Target sequence, Polymerase/histidinol phosphatase N-terminal domain-containing protein from Clostridium: MYTKGDFHIHTTKSDGDYTPTEIIMFAKESNVDTISITDHKTMSGVEEAIKAGEWLGVNVIPGIELSTRFNGKKVHILGYFTNEIYKDKDFISALRYAKKDNSKLLETLIGTYVDVRKDLEKNKITTQTGIDLLKYFGGSVVLAHPIRLKDGMLAPLLEMNFDGIEALYPENTVEQNELYKGIAREKGWFYTAGSDFHSDSKTHRHHGLIGQVYLNNYEIEKFIIKLKNNENTCLGQACINNQNPRQ

Starting minibinder sequence: MELGFGEDPERTDIFVKTLKQRLKKNGFDLSFDETKELIEKNIDTLEKLGEKNDTAYDVYKLFVKELVKELQ

This is the structural model for those sequences.
């Protein structure tokens, strides 16, 4: 029996065409039994996805995608959790302040632990701030779709404290998938697979379909173990601030 | 495929909410209660679609189509 996981999916909670519940139905139809919804700048769809997943037999790993800047250029990062941090009021506020360009409020909320920096021209948090924000709340952080990075950006980003890389992506060749998996192995990172699904319409041809790329059973188990380990070993500093979330 | 509408309050709630959003995208802005009543009025259709289709998505997609036709 094969287990398939797709960990990069958008819903109507950001710029996808389908509700979290409809995504669960798509996953089930596609024989994808483990997913993350990773909406831009919000986890507001995660609870619905989890409930629909319990109903329809799909495992849901809480996720989010953040748009950041590194040397003035766009870098997307993914955050993954195994707890209910998406219900935490401080986390929700931090995401809102990052989204709304409220860096002073963000500094007030997390600035004791996170050096809040922004690319002022693009009005976006820096990639380092995005990583630190997600880790502060106990998340594991993944470099999204490296094939989309501008020339020369991959090497310096690989020196940052990511936990993983999205190695399987619809636009990748087989050789590129293997290259990024090799990078993960060399760094001691985990890797993910994500379709970056937004819609099944032809106008979204540069995004994949749910399950077009996937992690197998063994890869999903490693992924989940790494998420849990990061939450447990994310130091007593940032990760304990929300009263030991239950898992 | 049987969706089990009405058997579990939590399942009923999420089904009504997602259907409400889908109907709004089709031009029909119903309340939660109006959407729930519409489903209840059409429960025999939902059950029949469940008997003839193997996946939740196929049942749901066809049910949306039937409800849109009724609302027109």

All structures and binding effects described here were predicted by computation, and none was measured.

## Step 1: L3D+R22E+K25R+Y57W

The combination L3D+R22E+K25R+Y57W ranked far worse than the starting design, which remained the reference (the best design so far). No reliable pose was obtained, so only the old contacts could be examined. Binder Leu3 had rested on target Trp55, binder Arg22 had formed a salt bridge with target Glu22, and binder Tyr57 had covered target Met25, Phe26 and Glu29. Binder Lys25 had only grazed the target. Placing acids beside an aromatic ring and a glutamate was plausibly costly, but no single mutation could be blamed.

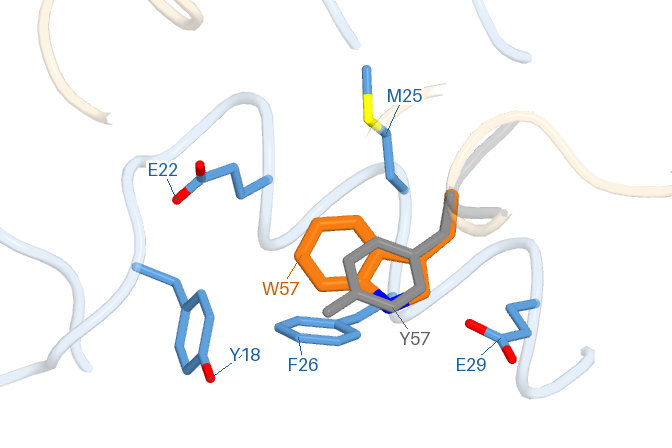
Y57W, with the variant laid onto the earlier pose near target Met25, Phe26 and Glu29, showing the old side chain in gray, the new one in orange and target residues in blue. In every panel, a dashed line is a polar contact in that particular model; the text follows the consensus of the predictions, so the two can differ.

## Step 2: I14L

I14L, in binder helix 1, was predicted to be helpful and was carried into the reference. The isoleucine had lain against target Lys51, Ala52 and Trp55, whereas the leucine met Glu48, Lys51 and Ala52. Leucine is the same size but branches farther from the backbone and generally favors helices, so it may have fitted the target helix more comfortably or steadied the binder's own.

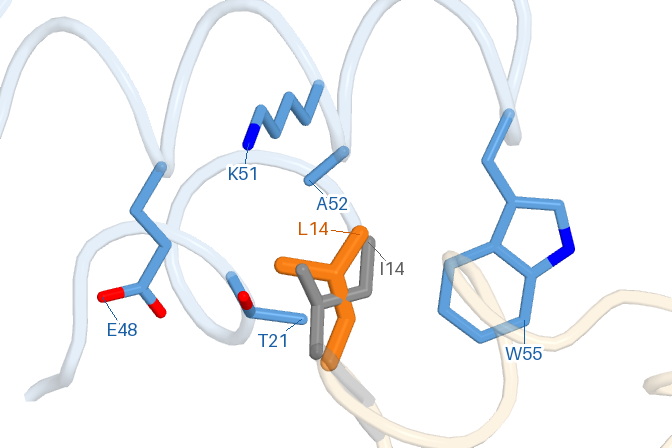
I14L beside target Glu48, Lys51, Ala52 and Trp55.

## Step 3: E10T

Predicted affinity was essentially unchanged by E10T, in helix 1, and the mutation was not kept. Binder Glu10 had formed a salt bridge with target Lys51 while lying near the like charge of target Glu54. Threonine still touched Lys51 but had neither charge interaction, so the lost attraction and the relieved repulsion may have offset each other.

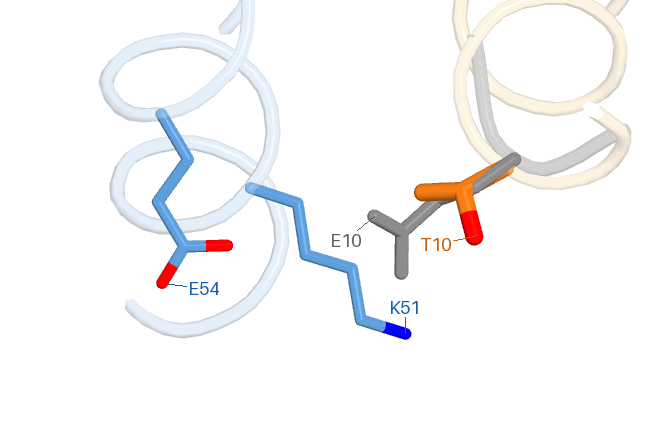
E10T with target Lys51 and Glu54.

## Step 4: R11K

R11K, also in helix 1, gave a poorer predicted binder, and the reference stood. Both arginine and lysine lay against target Trp55, and binder Arg22 even gained a contact with target Tyr18, so the contacts alone did not explain the decline. One possibility is that the flat guanidinium group of arginine covers an indole ring better than lysine can.

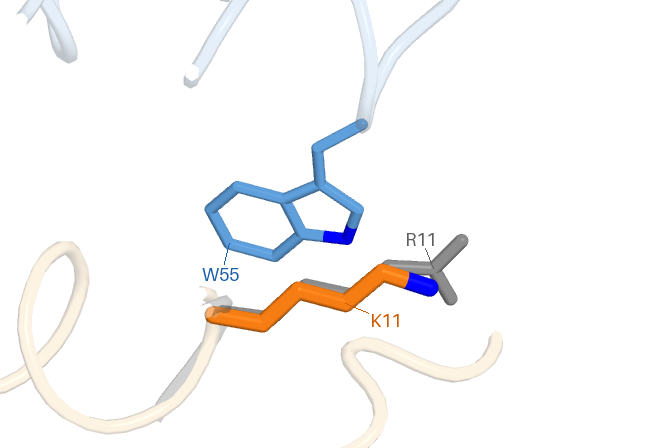
R11K next to target Trp55.

## Step 5: L3K+E10R+R22A+K25E

Together, L3K+E10R+R22A+K25E were predicted to be harmless, but brought no gain and were not adopted. The binder took a different pose, in which its Arg10 lay on target Phe26 and formed salt bridges with target Glu29 and Asp200. Binder Lys3 and Glu25 made no lasting contact, and Ala22 only brushed target Trp55. The new salt bridges may have compensated for the lost interactions, so the result did not show that binder Leu3 or Arg22 was dispensable in the original pose.

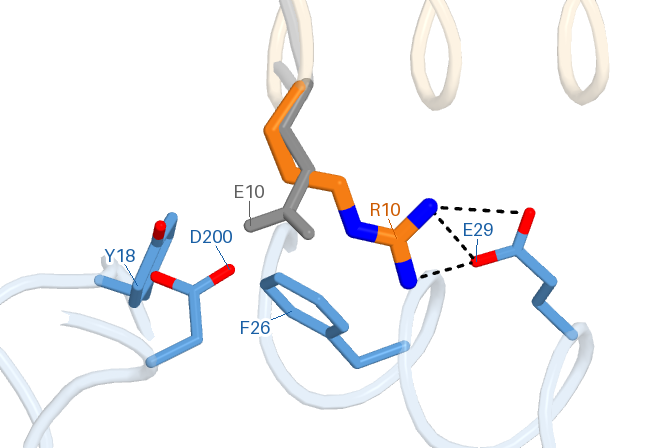
E10R near target Tyr18, Phe26, Glu29 and Asp200, with the old binder laid onto the new pose.

## Step 6: L3P

L3P, in the binder's N-terminal loop, was expected to reduce affinity greatly and was discarded. Proline did not maintain the leucine's contact with target Trp55. Farther along the interface, binder Thr18 also lost its hydrogen bond and packing with target Thr19. Proline is short, restricts the backbone and has no amide hydrogen, so it may have both removed a hydrophobic anchor and altered how the binder sat.

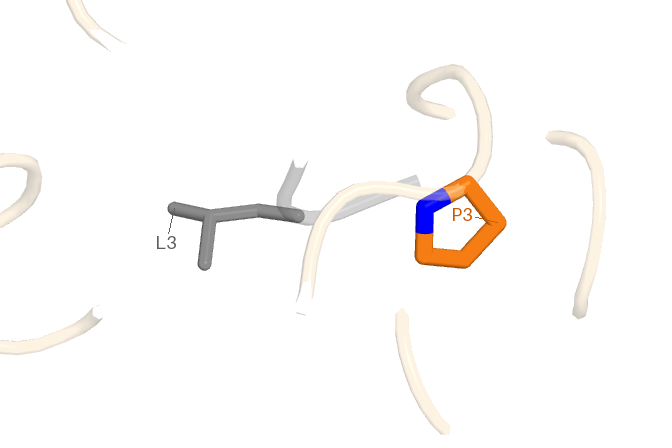
L3P, with the old binder laid onto the new pose and no target residue close enough to be drawn.

## Step 7: T18A

T18A, in helix 1, ranked about level with the reference and was not retained. Alanine kept the contact with target Thr21 but gave up the hydrogen bond and packing with target Thr19. A hydrogen bond from binder Gln21 to target Thr12 also disappeared. These polar contacts apparently added little, or alanine's preference for helices made up for them.

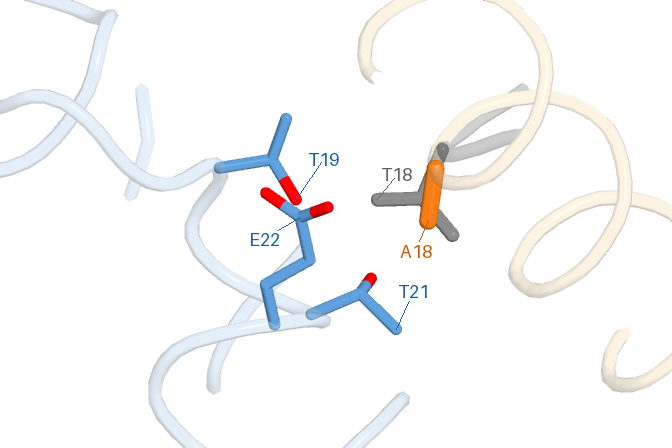
T18A among target Thr19, Thr21 and Glu22.

## Step 8: E10R

On its own, E10R was predicted to be harmful, leaving the reference unchanged. The arginine lay on target Trp55 instead of pairing with Lys51, and the pose shifted. Binder Leu3 and Arg11 left Trp55 for target Glu29 and Leu56, respectively, while binder Asp13 moved onto Trp55 and Leu14 lost target Lys51. A positive charge facing Lys51 may have been disruptive where a neutral residue was not.

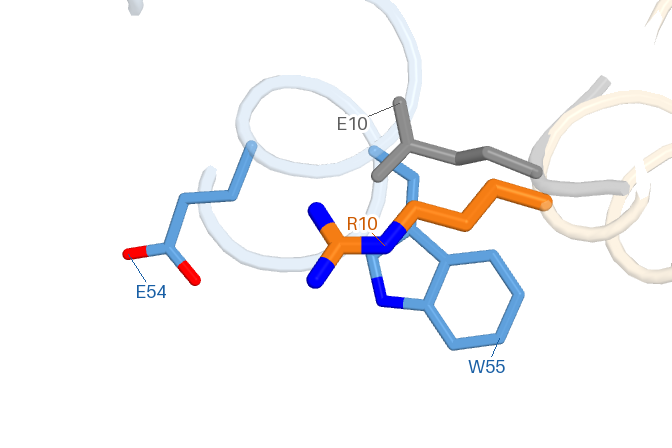
E10R near target Glu54 and Trp55, with the old binder laid onto the new pose.

## Step 9: E10Q

E10Q made no appreciable difference to predicted affinity and was not carried forward. Like threonine, glutamine stayed against target Lys51 without the salt bridge or the repulsion from target Glu54. This supported the inference that binder position 10 did not need a negative charge.

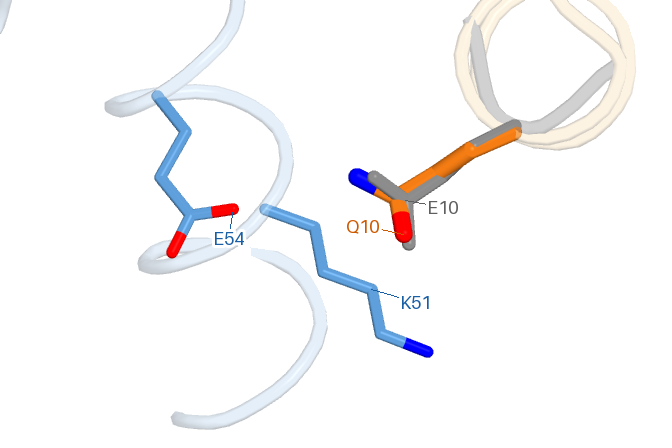
E10Q with target Lys51 and Glu54.

## Step 10: L3V+E10L+R22Q+Y57M

Predicted affinity decreased sharply with L3V+E10L+R22Q+Y57M, and the set was dropped. The variant could not be placed on the target with confidence. In the reference, the mutated residues had engaged target Trp55, Lys51, Asp17, Glu22, Met25 and Glu29, spanning much of the site. Glutamine could not reproduce the salt bridge of binder Arg22, but that loss could not be separated from the other changes.

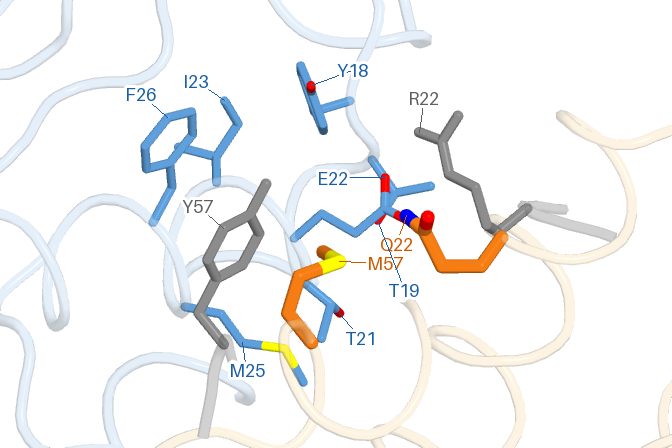
Y57M and R22Q near target Tyr18, Glu22, Met25 and Phe26, with the variant laid onto the earlier pose.

## Step 11: L3F+R11I+L14M+A56Y

L3F+R11I+L14M+A56Y produced a much poorer predicted binder, so the reference was kept. Binder Phe3 and Ile11 still touched target Trp55, and Met14 extended its reach to target Thr21 and Trp55. In helix 3, Tyr56 lay against target Trp55 and Leu56, where alanine had made only glancing contact with the target. The hydrogen bond from binder Gln21 to target Thr12 was lost, but that had been tolerated in step 7. The contacts therefore offered no clear explanation, although crowding around Trp55 or the removal of Arg11 may have contributed.

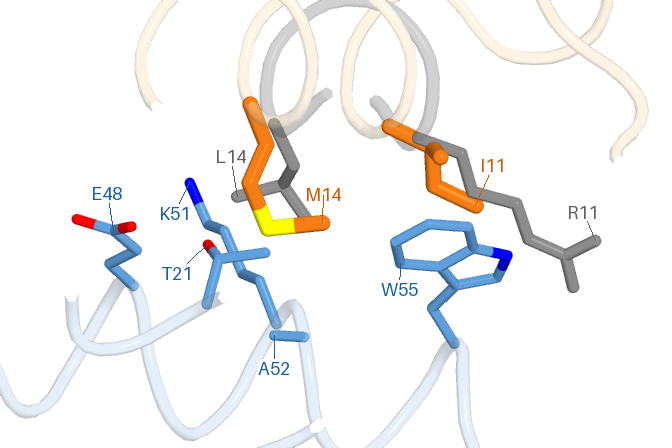
L14M and R11I facing target Thr21, Glu48, Lys51, Ala52 and Trp55.

## Step 12: Y57L

Y57L, in helix 3, was expected to enhance affinity and joined I14L in the reference. The tyrosine had contacted target Met25 and Glu29 in the preceding reference, and leucine reached Phe26 as well. Elsewhere, binder Leu3 gained a backbone hydrogen bond to target Trp55, and binder Arg22 settled against target Tyr18. A smaller aliphatic side chain may have let the whole binder seat more closely over this largely hydrophobic patch.

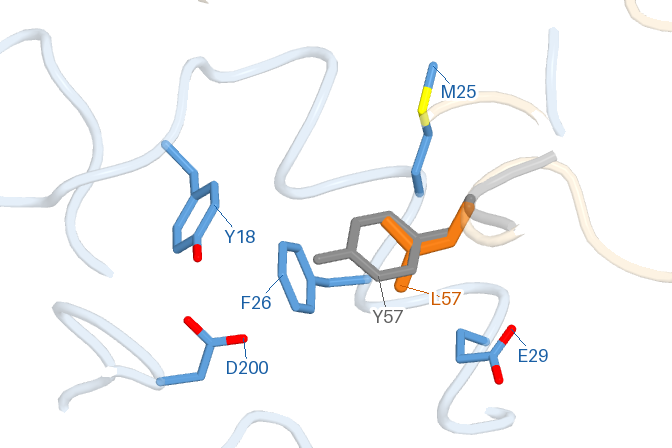
Y57L with target Tyr18, Met25, Phe26, Glu29 and Asp200.

## Step 13: M1F

M1F, at the binder's N-terminus, was predicted to be neutral and was left out. Methionine had made no consistent contact, whereas phenylalanine reached target Leu56. However, target Trp55 lost both its backbone hydrogen bond with binder Leu3 and its contact with binder Phe15, which may have cancelled any benefit.

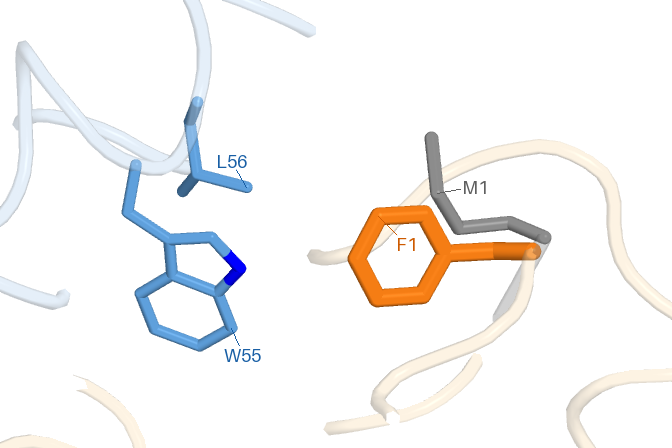
M1F beside target Trp55 and Leu56.

## Step 14: E10T+T18A+Q21T+E40D

Predicted affinity increased with E10T+T18A+Q21T+E40D, and all four mutations entered the reference. Binder Thr10 touched target Lys51 without the former charge interactions, and binder Ala18 kept target Thr21 while losing Thr19. The new threonine at binder position 21 lay against target Thr19, as glutamine had. Position 40, in helix 2, had no lasting target contact before or after, while binder Phe5 gained one with target Trp55.

E10T and T18A had each been neutral on an earlier reference, so the gain could have come from the other mutations or from the combination. It could not be assigned to any one of them.

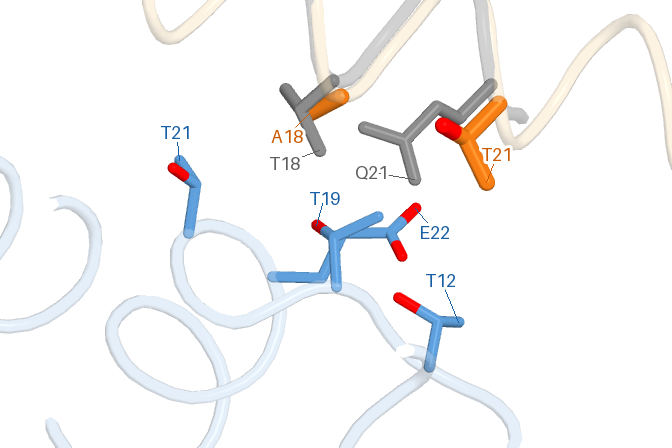
T18A and Q21T near target Thr12, Thr19, Thr21 and Glu22.

## Step 15: L3M+R22L+T55H+Y60I

L3M+R22L+T55H+Y60I was predicted to be very harmful and was rejected. No trustworthy pose emerged. In the reference, binder Arg22 and Tyr60 had held target Glu22 through a salt bridge and a hydrogen bond, neither of which the side chains of leucine or isoleucine can form. Binder Thr55 had been hydrogen-bonded to target Glu29, and Leu3 had engaged target Trp55. Depriving Glu22 of both polar partners was a plausible cause, though it was not tested in isolation.

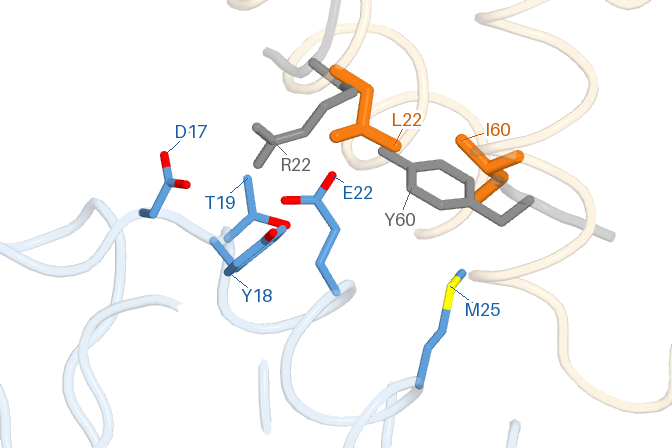
R22L and Y60I near target Asp17, Tyr18, Glu22 and Met25, with the variant laid onto the earlier pose.

## Final design

The best design was that of step 14, carrying E10T+I14L+T18A+Q21T+E40D+Y57L. It ranked far better than the starting design, and its interface was predicted with confidence.

Final sequence: MELGFGEDPTRTDLFVKALKTRLKKNGFDLSFDETKELIDKNIDTLEKLGEKNDTALDVYKLFVKELVKELQ

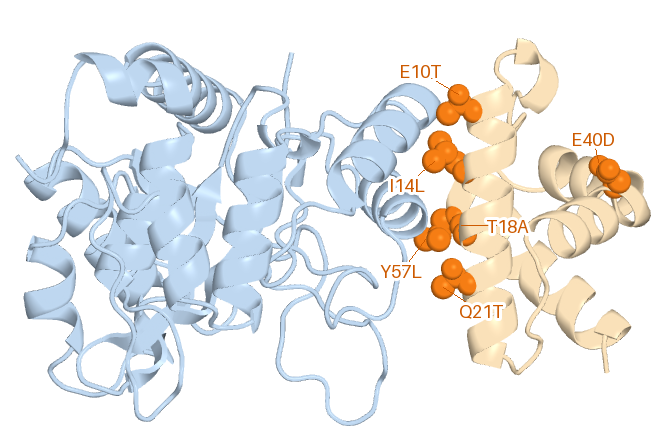
The whole final complex, with the target in pale blue, the binder in pale orange and the side chains that differ from the start as orange spheres.

## What the predictions favored

The predictions favored moderately sized hydrophobic side chains on two helical patches of the target. Binder Leu14 covered target Lys51, Ala52 and Trp55, and binder Leu57 covered target Met25, Phe26 and Glu29. These leucines were the only single mutations that improved the ranking. Target Trp55 was further surrounded by binder Leu3, Phe5, Arg11 and Phe15, with leucine preferred to proline at position 3 and arginine to lysine at position 11.

The best designs also kept polar partners for the target's acidic residues: binder Arg22 and Tyr60 for Glu22, and binder Thr55 for Glu29. Evidence for these was indirect, since they were only mutated in groups, but every variant lacking Arg22 either changed pose or had no reliable one. Binder position 10 accepted neutral polar side chains, and positions 18 and 21 accepted smaller ones.

The predictions disfavored proline at binder position 3, arginine alone at position 10, and combined changes that added bulk around target Trp55 or removed both polar partners of target Glu22. Additional contacts did not in themselves make a better predicted binder.